# Substitutions in a minibinder for a DUF2383 protein

The target is a DUF2383 domain-containing protein from Saccharophagus degradans.

Target sequence: MNSQAKPSLKTNLEAVRFNKEVEIPKDKDYLTHLNDLVRALNSSIHFYRAANQDVPNVLLAGVFNEIAESHRMCVEALQPFITYTVGEPEEGNSFAVELRKVYASVLACIKSDTELTYLSNLEEVEDKLLELCDRALEENIPVTCRVIVNEVRASIQVSHDRMLGILRARERLAS

Starting minibinder: MIERAIRLLRAAGAFLDFLDDDDRRPDDDDDDESSRRRRRYRDRIAESILEALERLLEELRRRR

Co-folded model of the target and the binder:
């Protein structure tokens, strides 16, 4: 049972193909943005876990694990708003983030600085997560939902700034 | 093999940039057939790139 490449390949393709589209009532258009955010968070967790396994620096691997857990908690906070309206949780994935995960994994095998490769690509994912939060906040959403999305955004802002800081420090040392 | 891997990575990077821009299209105001055709074509390209990247990743990991 040592064929790691085959389960990884199948798992990534299955994650992309199981991105089920949920029917959203038109008077609940804000849920489209929440679904997108949750899908991107789900895929970001997968990405941080993959990076954690690939980087040799234990401190950086620890940072990736901490951010993955923070994002998991963000998903947990958002799901009740979707479940209450739609009847089921959003367990799907963001195709764009999953594709970036595999892209970064390939780059990490080719480039000399595996850690810089993961840092730069994960920082792009954090940027996307903040953008998705902002799109949800631009809608006329229920007050209780707005409070939670703002808390999620604050958590992602912390993760984003942490990743950006590490990335910039590493870029100065690499140059 | 290295030249093909570099070309695939450049295409994948450009496609990731395209996906980010496509999500922000300003005049997608109807659910018409043209829009649905564009999304289906986009998805097929994305699946092809993902499959090619997965094959490349598997090969690179075998060589380590």
């Amino acid at each position: 049972m040592n064929s790691q490449a085959k389960p990884s390949l199948k798992t990534n393709l299955e994650a992309v193909r199981f991105n089920k589209e949920v029917e959203i009532p038109k008077d609940k258009d804000y849920l489209t943005h929440l679904n997108d955010l949750v899908r991107a968070l789900n895929s970001s967790i997968h990405f941080y876990r993959a990076a954690n396994q690939d980087v040799p620096n234990v401190l950086l691997a620890g940072v990736f694990n901490e951010i993955a857990e923070s994002h998991r908690m963000c998903v947990e906070a958002l799901q009740p708003f979707i479940t209450y309206t739609v009847g089921e949780p959003e367990e799907g994935n963001s195709f764009a983030v999953e594709l970036r995960k595999v892209y970064a994994s390939v780059l990490a095998c080719i480039k000399s600085d595996t850690e810089l490769t993961y840092l730069s690509n994960l920082e792009e994912v954090e940027d996307k997560l903040l953008e998705l939060c902002d799109r949800a906040l631009e809608e006329n959403i229920p007050v209780t939902c707005r409070v939670i999305v703002n808390e999620v955004r604050a958590s992602i802002q912390v993760s984003h700034d942490r990743m950006l800081g590490i990335l910039r420090a590493r870029e100065r040392l690499a140059s | 093999m290295i030249e093909r891997a570099i070309r695939l990575l450049r295409a994948a990077g450009a496609f990731l940039d395209f996906l980010d821009d496509d999500d922000r299209r300003p005049d997608d105001d109807d659910d018409d057939e043209s829009s649905r055709r564009r999304r289906r074509y986009r998805d097929r390209i994305a699946e092809s790139i993902l499959e090619a990247l997965e094959r490349l990743l598997e090969e690179l990991r075998r060589r380590r």

Every structure and binding verdict here comes from computation, not experiment.

## L16E, D23W and L50H

Q: What happens when two binder leucines turn polar, L16E and L50H, alongside D23W?

A: The variant is a much poorer predicted binder than the start, which remains the working design. On the binder's first helix, E16 forms a salt bridge with target R100 but loses leucine's packing against L99 and Y103, while W23 forfeits a salt bridge to target K128. On the second helix, H50 trades target L13 and V16 for F95, and the binder shifts. Lost hydrophobic packing and charge pairing may both contribute.

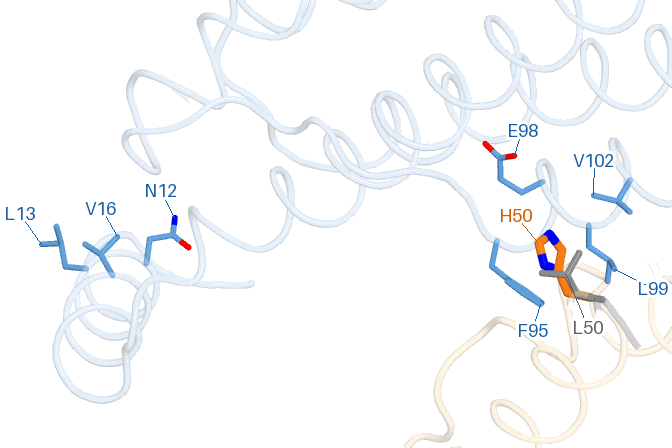
L50H, with the old side chain gray, the new one orange, and target residues including L13, V16, F95 and L99 blue. Throughout, dashed lines are the polar contacts of just the one model drawn; a bond that most other predictions lack is treated as absent in the text.

## D20Y, A46P, L50I and L53F

Q: How does the binder fare with D20Y, A46P, L50I and L53F?

A: It scores far below the working design. The binder moves, and Y20 gains contacts, including a hydrogen bond to target R100. I50 and F53 still pack against the target, but P46 loses alanine's contact with target F95. Proline may disturb the second helix enough to outweigh any gain.

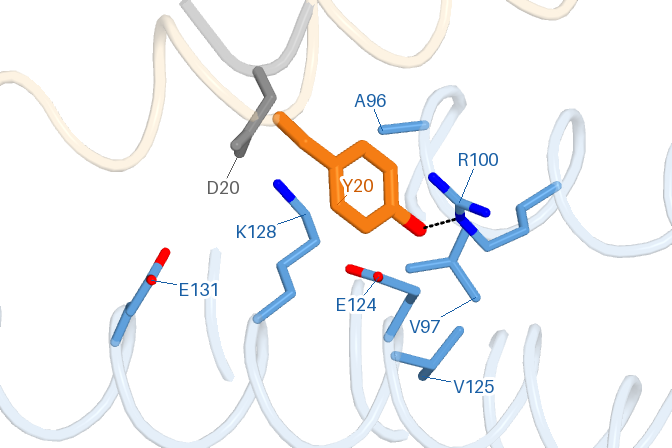
D20Y with target A96, R100, E124 and K128.

## A46L

Q: What does A46L alone do opposite target F95?

A: It is predicted to impair binding severely. Alanine rests against that aromatic ring, whereas the leucine variant cannot be placed reliably on the target. Although leucine is hydrophobic too, there is probably room only for a small side chain.

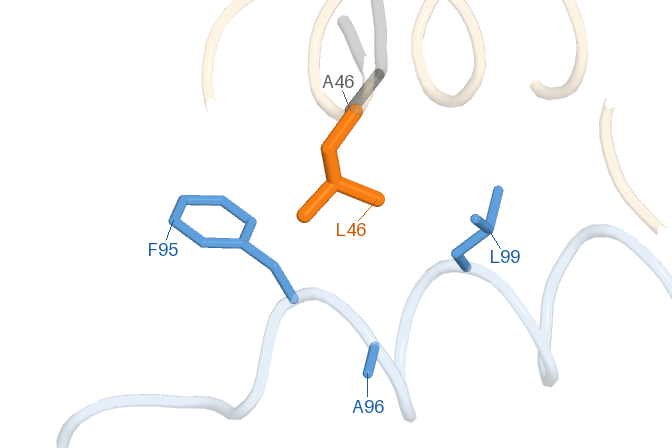
A46L with target F95, A96 and L99.

## D20Q, A46L, E54F and R61Q

Q: And if A46L comes with D20Q, E54F and R61Q?

A: The predicted effect is strongly negative, and no dependable complex emerges. The substitutions remove the side chains that hydrogen-bond to target N12 (binder E54) and pair with target D54 (binder R61), though A46L could explain the result by itself.

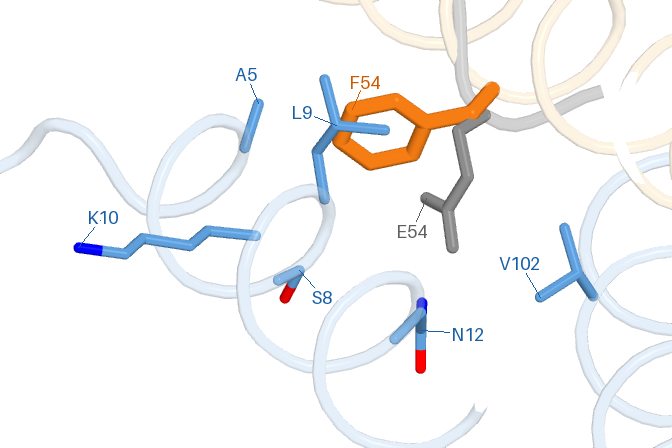
E54F, overlaid on the earlier pose, with target L9, N12 and V102.

## L16Q, D20N, E54I and L57F

Q: What follows from L16Q and D20N on the first helix, with E54I and L57F on the second?

A: This variant comes out far behind in the prediction, with its placement uncertain. Glutamine may be too polar to replace L16 against target L99 and Y103, and phenylalanine may crowd target S105 and V106, where L57 sits. Neither is tested alone.

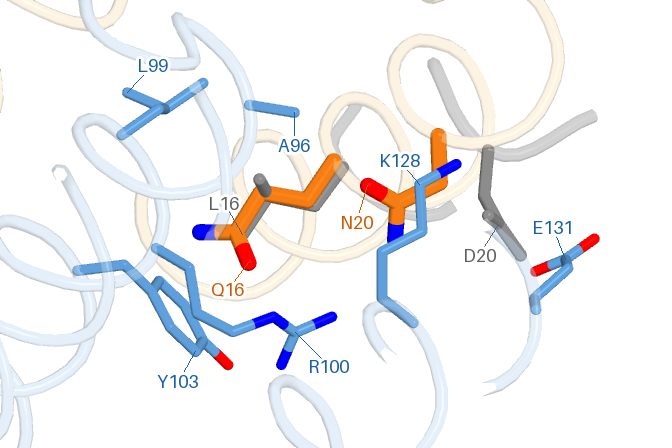
L16Q and D20N with target L99, R100, Y103 and K128.

## I49F

Q: Binder I49 only grazes target L99, so what does I49F change?

A: It is predicted to improve binding, and it joins the working design. F49 now packs against L99, suggesting that the ring reaches a hydrophobic surface that isoleucine nearly misses. Elsewhere, binder D43 meets target F95, and binder R39 pairs with target D36 while also approaching the target's own, like-charged R39.

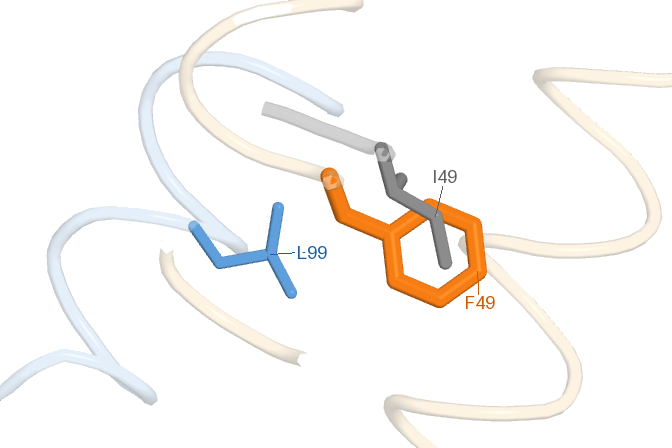
I49F with target L99.

## R25E, D32P, D43F and L57F

Q: How about R25E and D32P in the binder's loop, plus D43F and L57F?

A: The result is a far poorer predicted binder, without a trustworthy pose. The original loop residues make little or no target contact, whereas D43 lies against target F95 and L57 against S105 and V106. Crowding by the new rings is one possible cause.

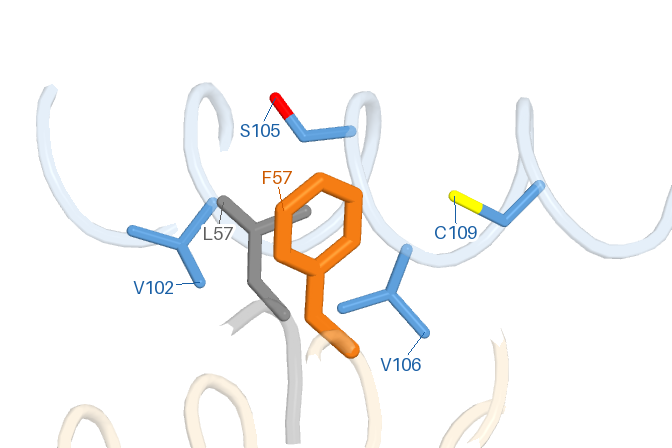
L57F with target V102, S105, V106 and C109.

## F15H, D23M and L53D

Q: Where do F15H, D23M and L53D leave the binder?

A: Far behind in the prediction, with no reliable placement. L53D puts a charge where leucine meets target V102, Y103 and V106, and burying it would probably be costly. F15H also makes the contact with target L99 more polar, and D23M removes target K128's salt-bridge partner.

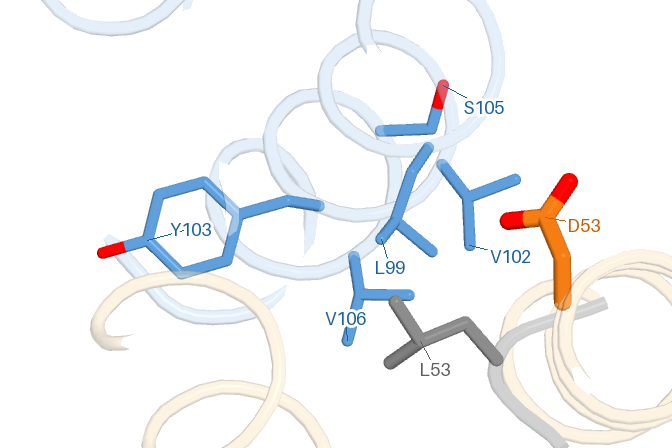
L53D with target V102, Y103 and V106.

## I2R, L19I, L50A and R64Q

Q: What is the combined effect of I2R, L19I, L50A and R64Q?

A: The predicted effect is positive, and all four are carried forward. Positions 2 and 64 make little or no target contact before or after, and I19 keeps leucine's contact with target A96. A50 retains target L99 but gives up E98 and V102. These contacts do not explain the gain.

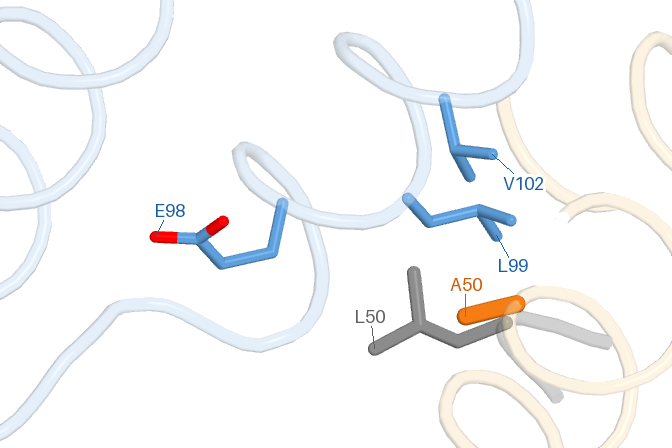
L50A with target E98, L99 and V102.

## D20Q, R24Y and L53F

Q: What if D20Q and R24Y remove two charges while L53F adds a ring?

A: The variant scores far below the working design, and its pose is unresolved. By now binder D20 pairs with target R100, and binder R24 with target E131. Neutral replacements cannot form those salt bridges, and F53 may also fit poorly against target V102, Y103 and V106.

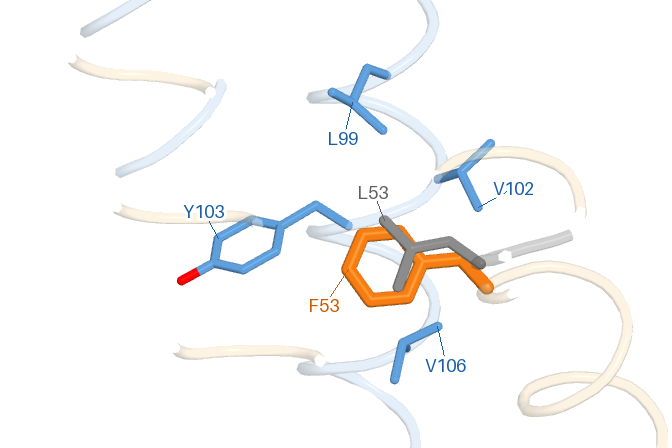
L53F with target L99, V102, Y103 and V106.

## L16F

Q: How does L16F, a swap between hydrophobic residues, compare?

A: It gives a poorer predicted binder. F16 touches the same target residues as leucine, L99, R100 and Y103, but binder D20 loses its salt bridge to R100 and its proximity to the like-charged target E124. The larger ring may disturb the neighbouring charge pair.

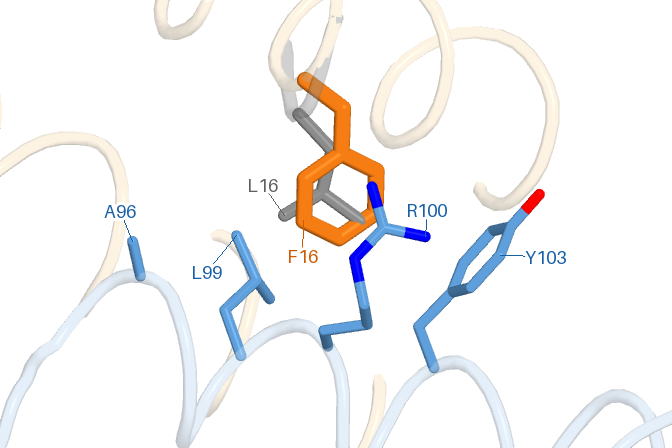
L16F with target A96, L99, R100 and Y103.

## L16T, R39Q, A50S and L60E

Q: What do L16T, R39Q, A50S and L60E do together?

A: They are predicted to impair binding greatly, leaving no credible arrangement of the complex. Polar groups replace hydrophobic ones facing target L99 (positions 16 and 50) and target C109 and I110 (position 60), while R39Q removes the charge paired with target D36. Any of these could contribute.

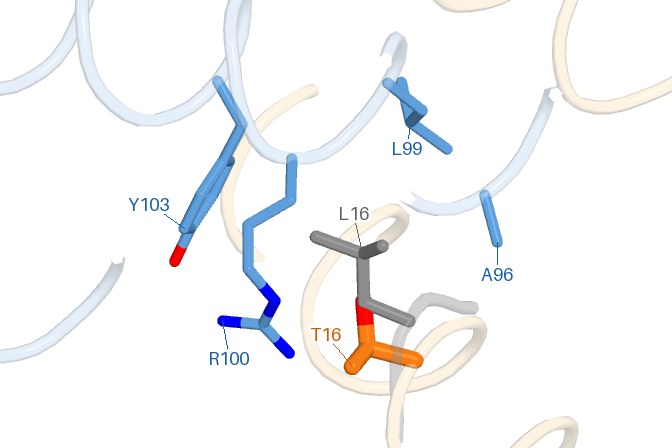
L16T, superimposed on the earlier pose, with target L99, R100 and Y103.

## F49L

Q: Does F49L alter the prediction?

A: The variant scores about level with the working design, which keeps F49. Both side chains pack against target L99, so aromaticity seems unnecessary. Leucine and phenylalanine branch farther from the backbone than the original isoleucine, which may help them reach it.

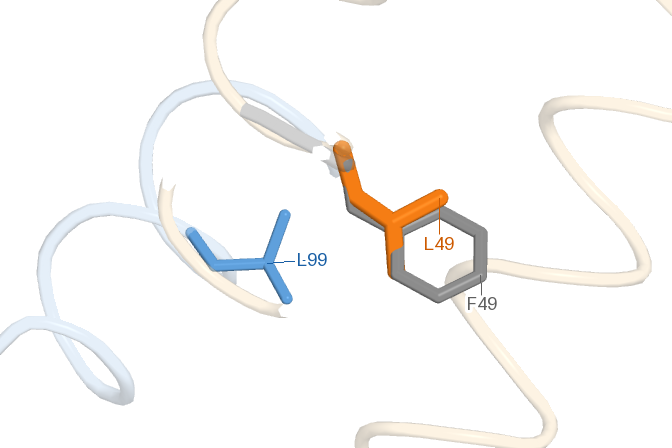
F49L with target L99.

## L9E, F49I and E54P

Q: What comes of L9E, F49I and E54P in the binder?

A: The predicted effect is sharply negative, and the docking is uncertain. L9E brings charge to the patch formed by target Y103, V106 and L107, and F49I undoes an earlier gain. Proline at 54, opposite target V102, may also distort the second helix.

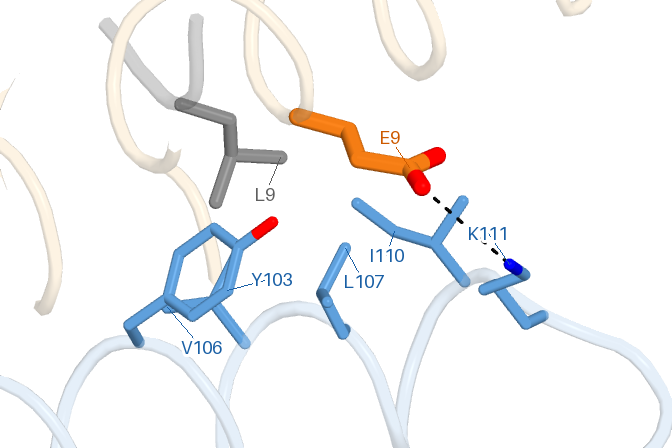
L9E with target Y103, V106 and L107.

## L9K, A12V and F49K

Q: How do positive charges fare, with L9K and F49K accompanied by A12V?

A: This is a much poorer predicted binder, with no convincing pose. Both lysines replace residues that cover hydrophobic target surface, including L107 and L99, where charge is probably unwelcome. Valine may also be too large for alanine's place against target Y103.

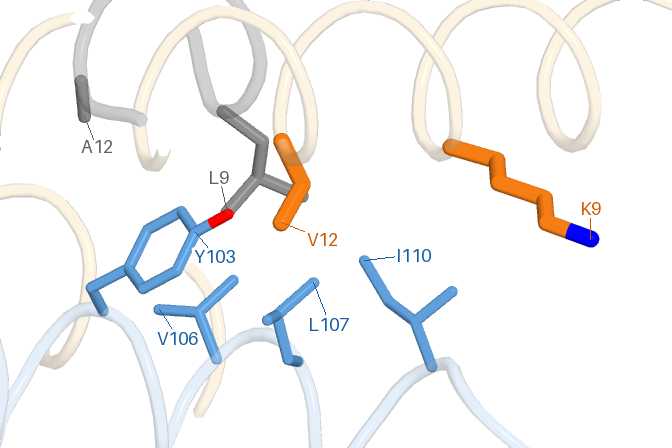
L9K and A12V, laid onto the earlier pose, with target Y103, V106 and L107.

## D27A, D30A and E47Q

Q: What happens when D27A, D30A and E47Q remove three negative charges?

A: The variant comes out ahead in the prediction and becomes the working design. In the loop, D27 sits near target E139, a like charge, whereas A27 just brushes target R135. Binder R25 gains a backbone hydrogen bond to R135, and position 30 still has no stable contact. On the second helix, residue 47 moves from target F95 to R17. Reduced repulsion is plausible, but no substitution is isolated.

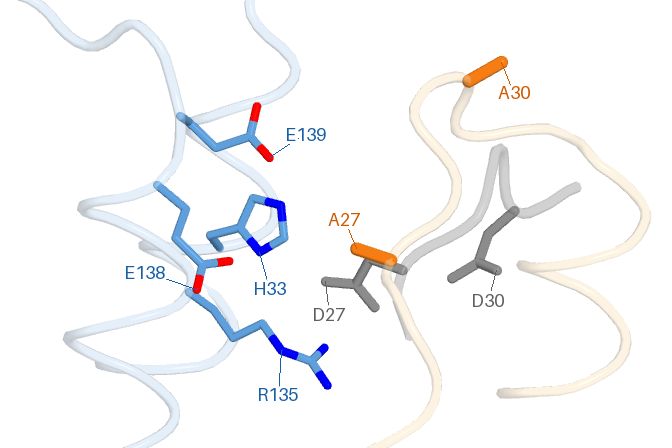
D27A and D30A with target H33, R135, E138 and E139.

## L9Y, A27G, R39I and L57V

Q: How does the binder respond to L9Y, A27G, R39I and L57V?

A: It scores far below the working design. Y9 keeps leucine's contacts and adds a hydrogen bond to target Y103, and V57 still meets target S105 and V106. However, I39 loses the salt bridge to target D36, and binder R25 loses its hydrogen bond to target R135. These losses may matter, as may a poorer fit at 9 or 57.

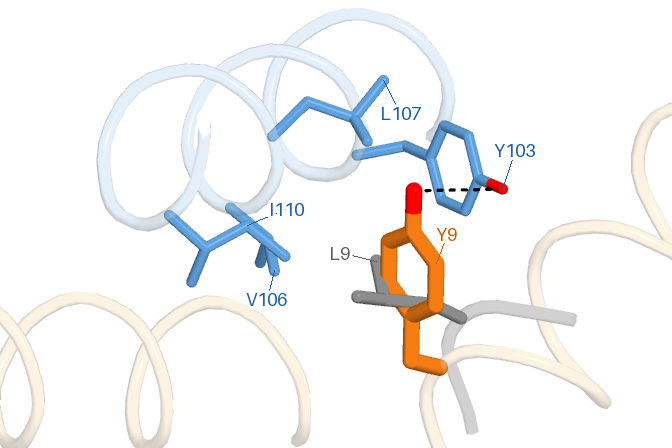
L9Y with target Y103, V106, L107 and I110.

## L9D

Q: What does the binder substitution L9D do on its own?

A: It is predicted to impair binding severely, and the variant cannot be positioned with confidence. Leucine covers target Y103, V106 and L107, a patch that a short, charged aspartate probably cannot complement. That reading also fits the variants containing L9E and L9K.

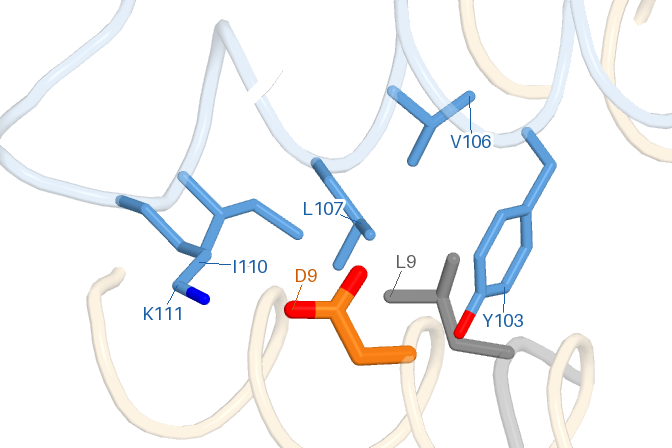
L9D, overlaid on the earlier pose, with target Y103, V106 and L107.

## What the target wants from a binder

The best design carries I2R, L19I, D27A, D30A, E47Q, I49F, L50A and R64Q. It is a far better predicted binder than the start, with a confidently modelled interface.

Final sequence: MRERAIRLLRAAGAFLDFIDDDDRRPADDADDESSRRRRRYRDRIAQSFAEALERLLEELRRRQ

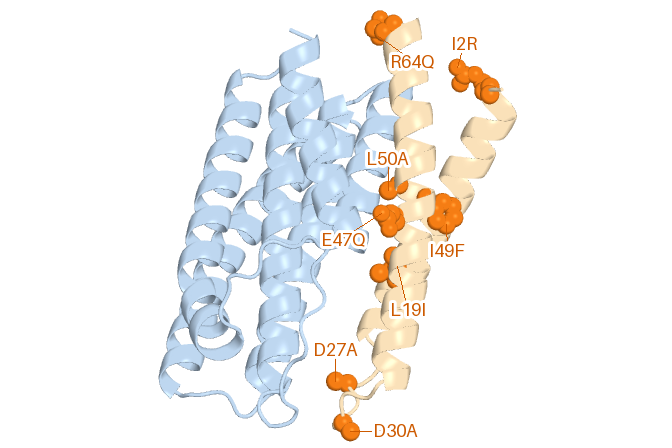
The final complex, with the target pale blue, the binder pale orange, and side chains that differ from the start as orange spheres.

The predictions favor a hydrophobic binder face along the target helix from F95 to I110. Single substitutions support leucine at binder positions 9 and 16, small alanine at 46, and phenylalanine or leucine at 49. Binder A12, F15, L53, L57 and L60 extend this face, although they are varied only in combinations, and alanine suffices at 50.

Around it, the favored design pairs binder D20, D23, R24, R39 and R61 with target R100, K128, E131, D36 and D54, respectively, and has no acid at 27 near target E139. The predictions argue against charge on the hydrophobic face, especially at 9, and against extra bulk at 16 or 46. Less directly, they also discourage broken salt bridges and proline within the second helix.